User: Which surface does this nanobody cover on its target, the transcriptional regulatory protein DegU from Bifidobacterium bohemicum?

Target sequence: MRTPQLIAAIHSVAQGDAILTPRVTRQVIERGVPRALPAAQREHIRALFSTLSPREADIARLIADGLSNAEIADRLVIQQASVRRNVSRILAKLGLRDRVQIAVEWYRSGM

Starting nanobody: DVQLQASGGGSVQAGGSLRLSCVASQNILDFDFTGWYRQVPGSQRERVALIFDDELDYAGSVEGRFTISRDNAKNSIYLQMNNLKPEDSAVYYCRAGDGSDYWGQGTQVTVSS

Folding the sequences together gives this model.
């Protein structure tokens, strides 16, 4: 997938019109790799992730691995509606706007 | 279309109190969460306090001084801010989420030392 198509996919996910595929999620993560953070910033992000419940942390990890809500629901044996609500809670606690940012921040933190 | 209207900001001396209000255009029980964030110029918005169903969540820097609450009949959430410090000076935003993300316009809080 080329950069313009990737940007369009990110916009569609942020608008709620689509979900990230594992391939698109990996491309977003790979394009973020060169932005290594100072240790203090990494620890701040890790502290934010530590505010998540165990269920929220598991879902955040699976989002960072590129899984869709359906795949997460299947993996954790819960309903998709439950996954969606947990994603909303994660976004709220981390102060993030969309699920793409969850994956980016997870990767930037070095987890 | 969801609209959030924030109010209650102002200037106060250190040690003082303010109460922020945010009125939603729809039933706040339909949101997965509601809450308050703040932003100092040059920094990212940071979480202040959140409501999830019946669970409350506070940033460590405000715990014990700020209280978030809601009035379901008025579709409103509130942030009672006590023992204010100069470090609490920021633009405060209310936010709600239901799979989509909604923000109110900011209200300025300024705390003088």
């Amino acid at each position: 997938m080329r950069t313009p198509q990737l940007i369009a996919a990110i916009h569609s996910v942020a608008q709620g019109d689509a979900i990230l595929t594992p391939r698109v999620t990996r491309q977003v993560i790979e394009r973020g790799v060169p932005r290594a953070l100072p240790a203090a910033q990494r620890e701040h992000i890790r502290a934010l992730f530590s505010t998540l419940s165990p269920r929220e942390a598991d879902i955040a990890r699976l989002i960072a691995d590129g899984l869709s809500n359906a795949e997460i629901a299947d993996r954790l044996v819960i309903q998709q509606a439950s996954v969606r609500r947990n994603v909303s809670r994660i976004l709220a606690k981390l102060g993030l706007r969309d699920r793409v940012q969850i994956a980016v921040e997870w990767y930037r933190s070095g987890m | 279309d969801v609209q959030l209207q924030a109010s209650g900001g102002g200037s106060v001396q250190a040690g003082g109190s303010l109460r922020l209000s945010c009125v939603a255009s729809q039933n706040i029980l339909d949101f997965d969460f509601t809450g308050w964030y703040r932003q100092v110029p040059g920094s990212q918005r940071e979480r202040v306090a959140l409501i999830f169903d019946d669970e409350l969540d506070y940033a460590g820097s405000v715990e014990g001084r700020f209280t978030i609450s809601r009035d379901n009949a008025k579709n409103s959430i509130y942030l009672q801010m006590n023992n204010l410090k100069p470090e609490d000076s920021a633009v405060y935003y209310c936010r709600a989420g239901d799979g989509s993300d909604y923000w109110g316009q900011g209200t300025q809080v300024t705390v003088s030392s």

Model: It covers a helix bearing the target's Ser88, Arg89, Ala92 and Lys93, plus the following loop around Leu96. The binder's Phe33, Leu50 and Phe52 gather around target Ala92, whose backbone takes a hydrogen bond from binder Tyr37. Every structure and binding effect here is computed, not measured. Numbering runs sequentially along each chain rather than following an antibody scheme.

User: Binder Glu55 forms a salt bridge with target Arg89, and binder Arg95 hydrogen-bonds to the backbone of target Leu96. Should E55L with R95W be avoided?

Model: Yes, predicted binding drops sharply from the starting design, and no reliable pose emerges. Trading two polar links for hydrophobic side chains probably hurts, though neither mutation can be singled out.

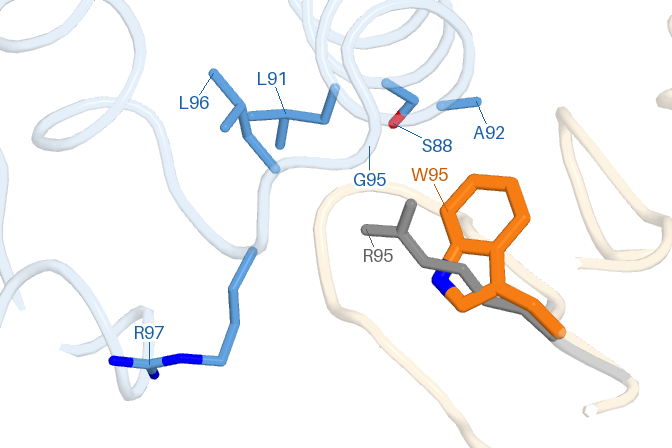
R95W overlaid on the earlier pose near target Leu91 and Leu96, with the old side chain gray, the new one orange and target residues blue. Only one of the repeated predictions is pictured each time, with dashes for its possible hydrogen bonds; the description keeps to bonds found in a majority of the models.

User: Binder Gly99 grazes target Arg84 and Ser88, and binder Asp101 grazes target Arg97. How's binding affected by G99S with D101S?

Model: Positively, in the prediction, so this mutant becomes the current lead. The binder's Ser99 and Asp98 each gain a backbone hydrogen bond with target Ser88, while its Ser101 has no lasting contact. The pair may settle the CDR3 loop against the helix.

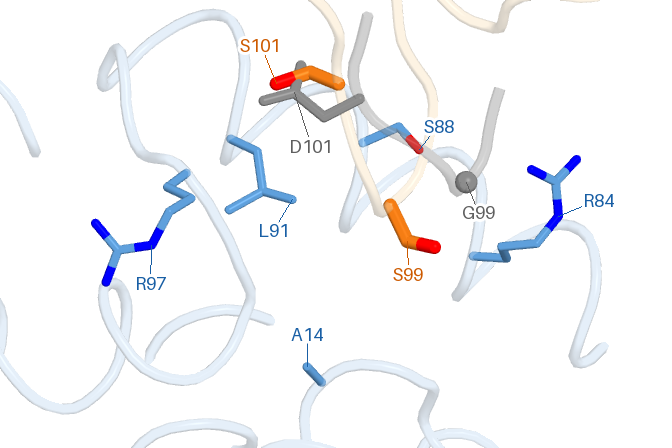
G99S and D101S, with target Arg84, Ser88 and Arg97.

User: Might a mutant with E55Y and R95F, replacing those same links to target Arg89 and Leu96, be expected to bind more poorly?

Model: Yes, far poorer binding is expected, with no dependable placement. Aromatic rings presumably cannot stand in for the two charged side chains.

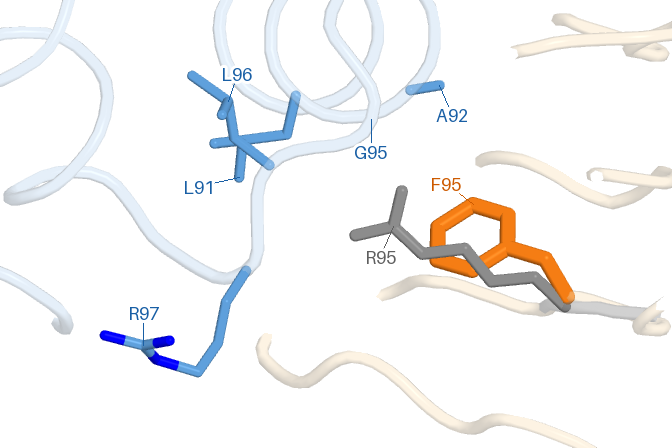
R95F overlaid on the earlier pose, with target Leu91, Ala92 and Leu96.

User: E55D shortens the side chain that pairs with target Arg89. Describe how this mutant binds compared with the current lead.

Model: It is predicted to bind more tightly, and the mutation is kept. Binder Asp55 retains the salt bridge, and its neighbour Asp54 now pairs with target Arg89 too. The shorter acid may let CDR2 bring both carboxylates up to that positive charge.

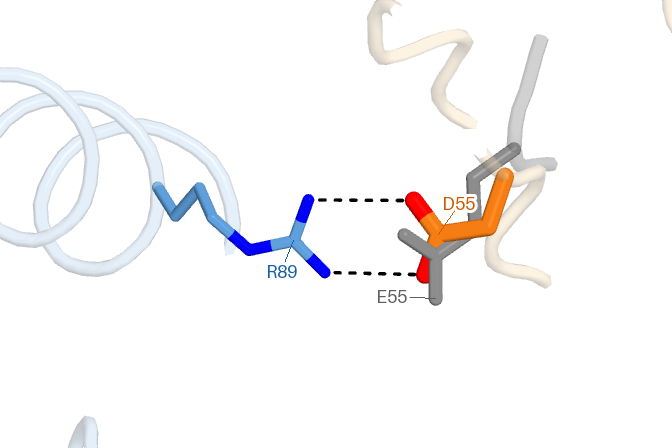
E55D beside target Arg89.

User: Binder Phe52 rests against target Arg89, Ala92 and Lys93, and binder Asp55 pairs with that arginine. Does the nanobody bind better with F52Y and D55Y?

Model: No, much worse in the model, which finds no convincing pose. Losing the acid could be responsible, as could crowding from the hydroxyl added at binder position 52.

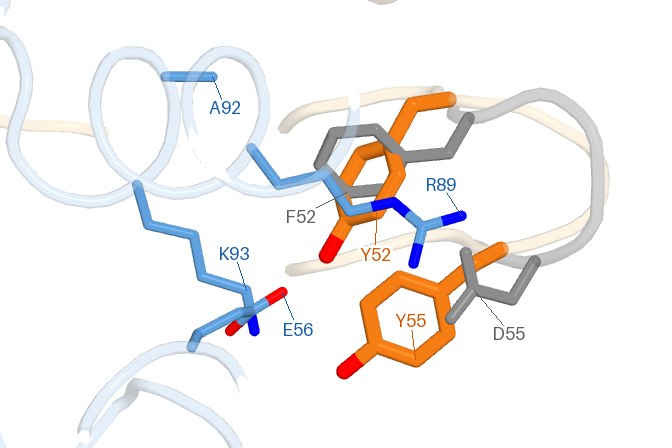
F52Y and D55Y, with target Glu56, Arg89, Ala92 and Lys93.

User: Binder Gly97 has no consistent contact with the target. Would you expect G97I to loosen the hold?

Model: Yes, the predicted hold loosens greatly, and the pose becomes uncertain. No lost contact explains this; perhaps isoleucine, which branches right beside the backbone, fits this part of CDR3 badly.

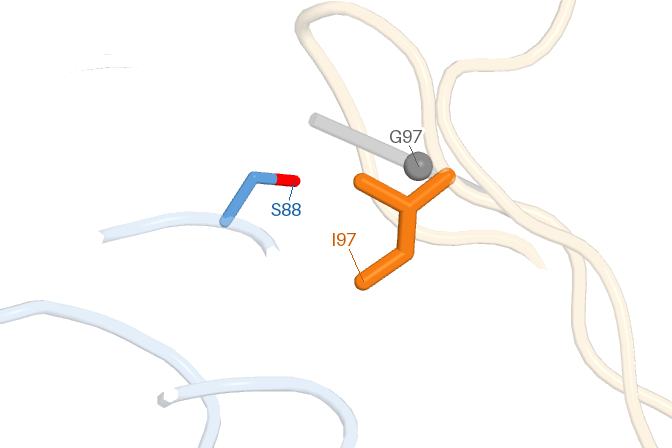
G97I near target Ser88.

User: Neither Gly97 nor Ser101 of the binder steadily touches the target. Should G97M with S101D be avoided?

Model: No, the pair boosts predicted binding. Binder Met97 lies against target Leu91 and Arg97, and the restored Asp101 brushes that arginine, although binder Asp98 loses its hydrogen bond to target Ser88. Flexible, unbranched methionine plausibly reaches nonpolar surface that isoleucine cannot. The current lead now carries E55D, G97M and G99S.

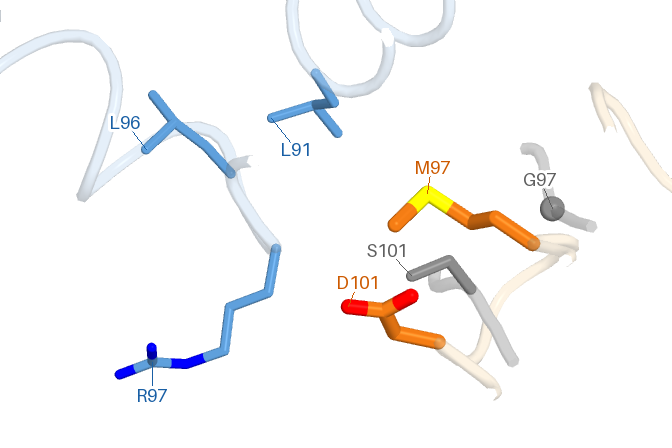
G97M and S101D, with target Leu91, Leu96 and Arg97.

User: Binder Asp32 sits against target Ser88 and hydrogen-bonds to it. How's binding affected by D32P?

Model: Very negatively, according to the prediction, with no trustworthy pose. Proline restricts the backbone and lacks an amide hydrogen, so it may distort CDR1 next to binder Phe33.

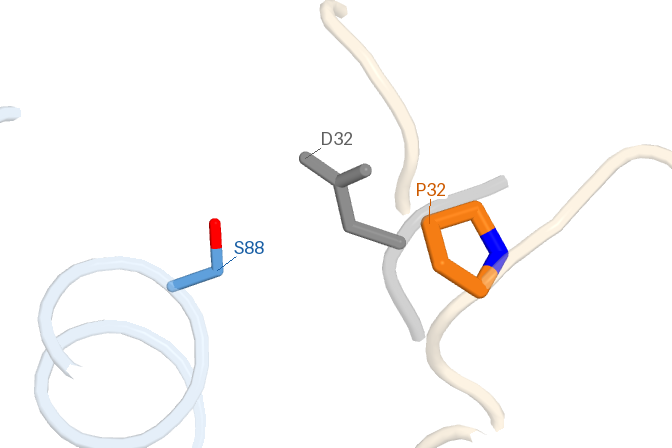
D32P beside target Ser88.

User: M97A trims the side chain lying against target Leu91 and Arg97. Might this mutant bind more poorly?

Model: Yes, poorer binding is expected. Binder Ala97 makes no persistent contact, which suggests that methionine's reach itself contributes to the interface.

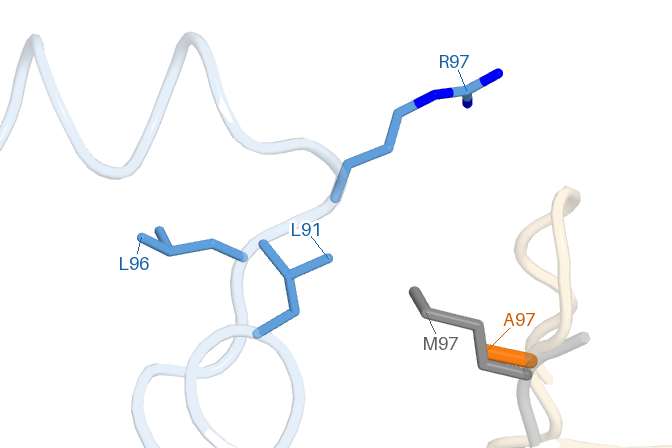
M97A, with target Leu91, Leu96 and Arg97.

User: Binder Leu50 leans on target Ala92 and Lys93. Describe how the L50A mutant binds compared with the current lead.

Model: It is predicted to bind far more weakly. Alanine loses both contacts. Binder Arg47 leaves target Thr51 and hydrogen-bonds to the backbone of target Lys93, a residue that binder Asp57 now touches too. These adjustments apparently cannot replace leucine's hydrophobic packing.

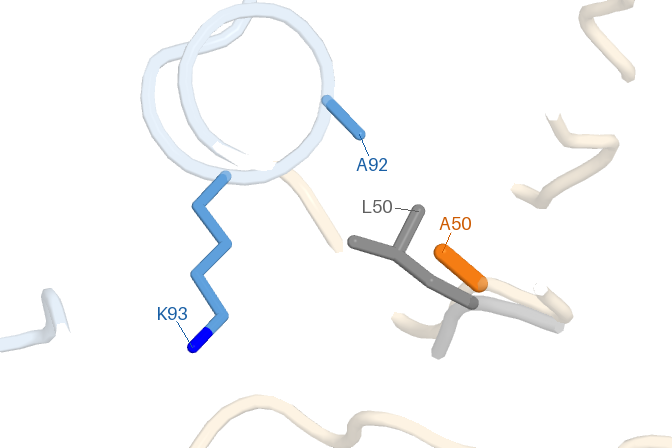
L50A, with target Ala92 and Lys93.

User: Binder Phe33 covers target Ser88 and Ala92, and in the current lead Arg95 hydrogen-bonds to the backbone of target Leu91 and Leu96. Is binding better with F33S and R95L?

Model: No, it is computed to be much worse, without a settled pose. Aromatic packing and hydrogen-bond donors are removed together, and either loss might be enough.

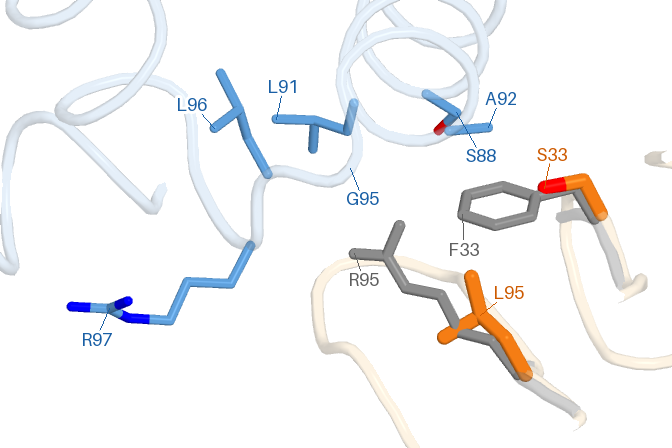
F33S and R95L overlaid on the earlier pose, with target Ser88, Leu91, Ala92 and Leu96.

User: Binder Phe33 meets target Ser88 and Ala92, while binder Phe52 meets target Arg89 and Ala92. Would you expect F33W with F52Q to loosen the hold?

Model: Yes, the modelled hold loosens severely, and no clear arrangement remains. Tryptophan may be too large, or glutamine too polar, for the close fit around the target's small Ala92.

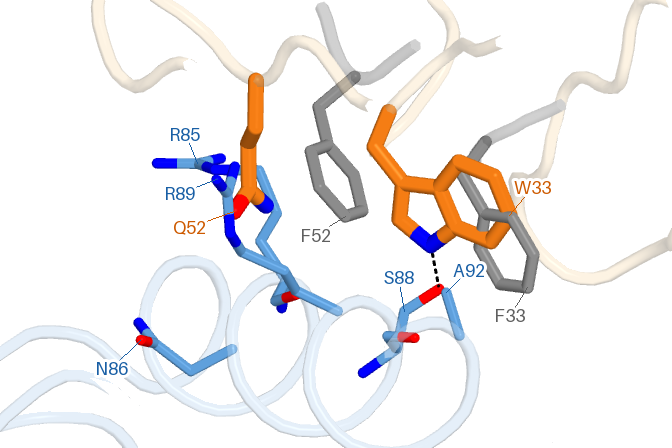
F33W and F52Q, with target Ser88, Arg89 and Ala92.

User: Binder Asp32 hydrogen-bonds to target Ser88, and binder Met97 touches target Leu91 and Arg97. Should D32M with M97F be avoided?

Model: Yes, predicted binding falls steeply. Binder Met32 still touches target Ser88 but without the hydrogen bond, and binder Phe97 keeps only target Leu91. A rigid ring may follow this surface less well than methionine, though the two mutations' effects cannot be separated.

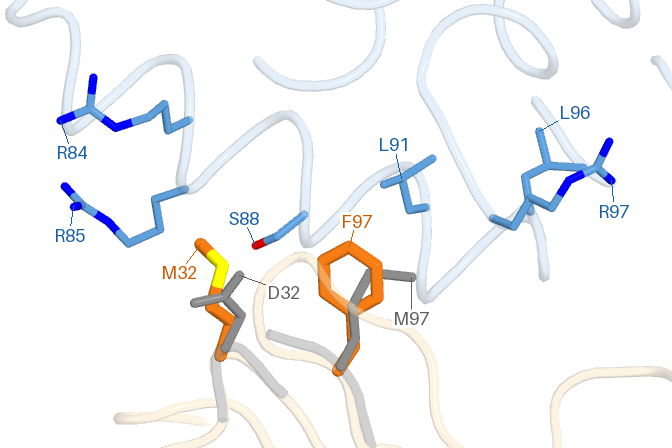
D32M and M97F, with target Ser88, Leu91 and Arg97.

User: How's binding affected by D32S alone, which changes that same hydrogen-bond partner of target Ser88?

Model: It isn't, really, in the prediction, and the current lead stays. Binder Ser32 only skims target Ser88, so the aspartate's hydrogen bond seems dispensable when a small polar residue takes its place.

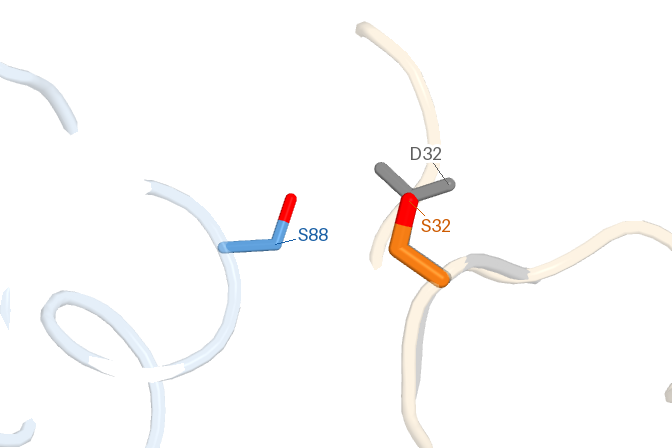
D32S beside target Ser88.

User: The binder's Asp32 and Phe33 both contact target Ser88, and the ring also reaches target Ala92. Might D32W with F33W bind more poorly?

Model: Yes, much poorer binding is expected, and the nanobody finds no definite placement. Two adjacent tryptophans probably overcrowd the space between CDR1 and the helix.

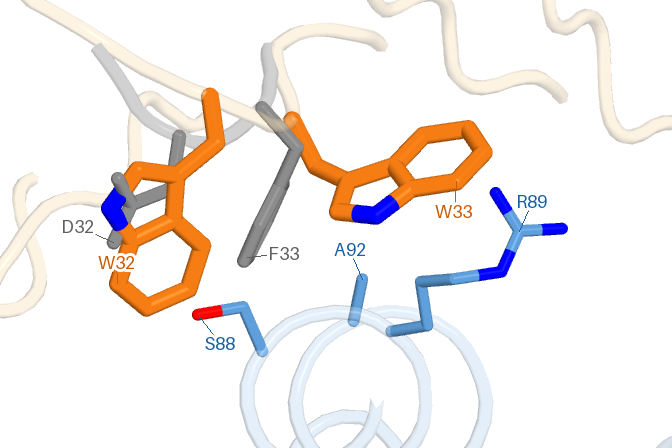
D32W and F33W overlaid on the earlier pose, with target Ser88, Arg89 and Ala92.

User: M97E puts an acid where methionine meets target Leu91 and Arg97. Describe how this mutant compares with the current lead.

Model: It binds far more weakly in the model, with no credible pose. Despite the nearby arginine, this spot seems to call for nonpolar packing, and burying a charge against target Leu91 would be costly.

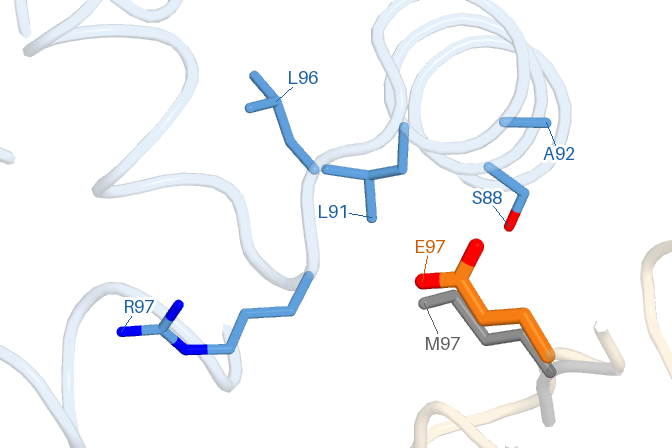
M97E overlaid on the earlier pose, with target Leu91, Leu96 and Arg97.

User: Binder Asp55 pairs with target Arg89, and binder Arg95 bonds to the backbone of target Leu91 and Leu96. Does the nanobody bind better with D55L and R95Q?

Model: No, predicted binding is far worse, and the pose is unresolved. Leucine cannot form a salt bridge, and glutamine, although polar, may be too short to reach the target's backbone.

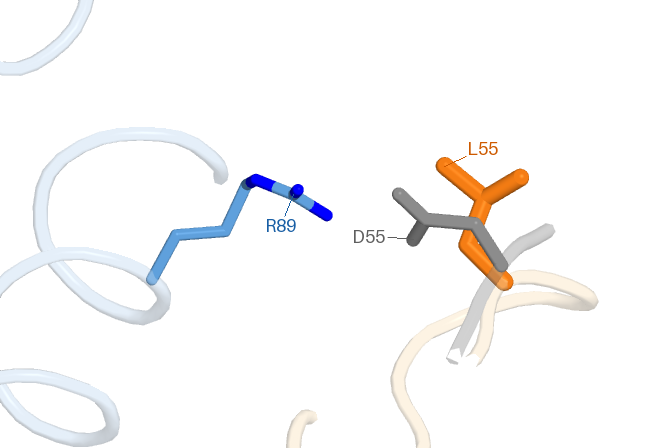
D55L overlaid on the earlier pose beside target Arg89.

User: Binder Phe33 lies on target Ser88 and Ala92, and binder Leu50 on target Ala92 and Lys93. Would you expect F33S with L50Y to loosen the hold?

Model: Yes, it is expected to loosen greatly, with no reliable pose. Serine may leave a gap on one side of target Ala92 while tyrosine crowds the other.

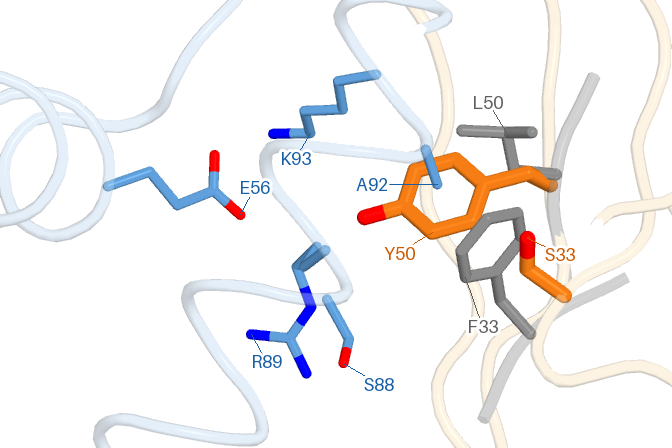
F33S and L50Y, with target Ser88, Ala92 and Lys93.

User: Should R95F alone be avoided, given the arginine's bonds to the backbone of target Leu91 and Leu96?

Model: Yes, predicted binding drops sharply, leaving no well-defined pose. This isolates binder Arg95 as important, probably because its guanidinium group donates hydrogen bonds to backbone carbonyls, which a phenyl ring cannot do.

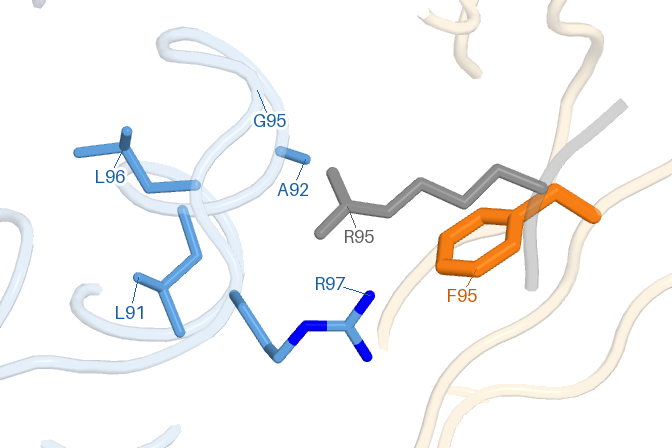
R95F, with target Leu91, Gly95 and Leu96.

User: Which design comes out best overall?

Model: The one carrying E55D, G97M and G99S, which is predicted to bind far better than the starting nanobody, with a confidently modelled interface.

Final sequence: DVQLQASGGGSVQAGGSLRLSCVASQNILDFDFTGWYRQVPGSQRERVALIFDDDLDYAGSVEGRFTISRDNAKNSIYLQMNNLKPEDSAVYYCRAMDSSDYWGQGTQVTVSS

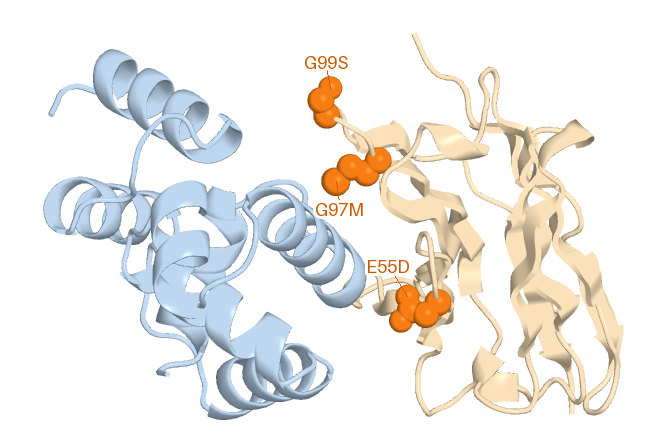
The whole final complex, with the target pale blue, the binder pale orange and the side chains that differ from the start as orange spheres.

User: What does this target want from a binder?

Model: The predictions favor snug hydrophobic packing around target Ala92, supplied by the binder's Phe33, Leu50 and Phe52. The evidence is clearest for the leucine, since the rings change only alongside other mutations. The binder's Tyr37 and Arg47 add contacts whose importance is untested.

Around that core, they favor binder Arg95 for the backbone of target Leu91 and Leu96, a short acid at binder position 55 for target Arg89, and a long, flexible, nonpolar side chain at binder position 97 for target Leu91 and Arg97. Binder Ser99 may help beside target Ser88, though it is never tested alone, and binder position 32 accepts aspartate or serine.

In the binder, the predictions argue against proline at 32, alanine at 50, isoleucine, glutamate or alanine at 97, and losing Arg95. They also disfavor the paired mutations that remove the acid at 55 or alter the core phenylalanines.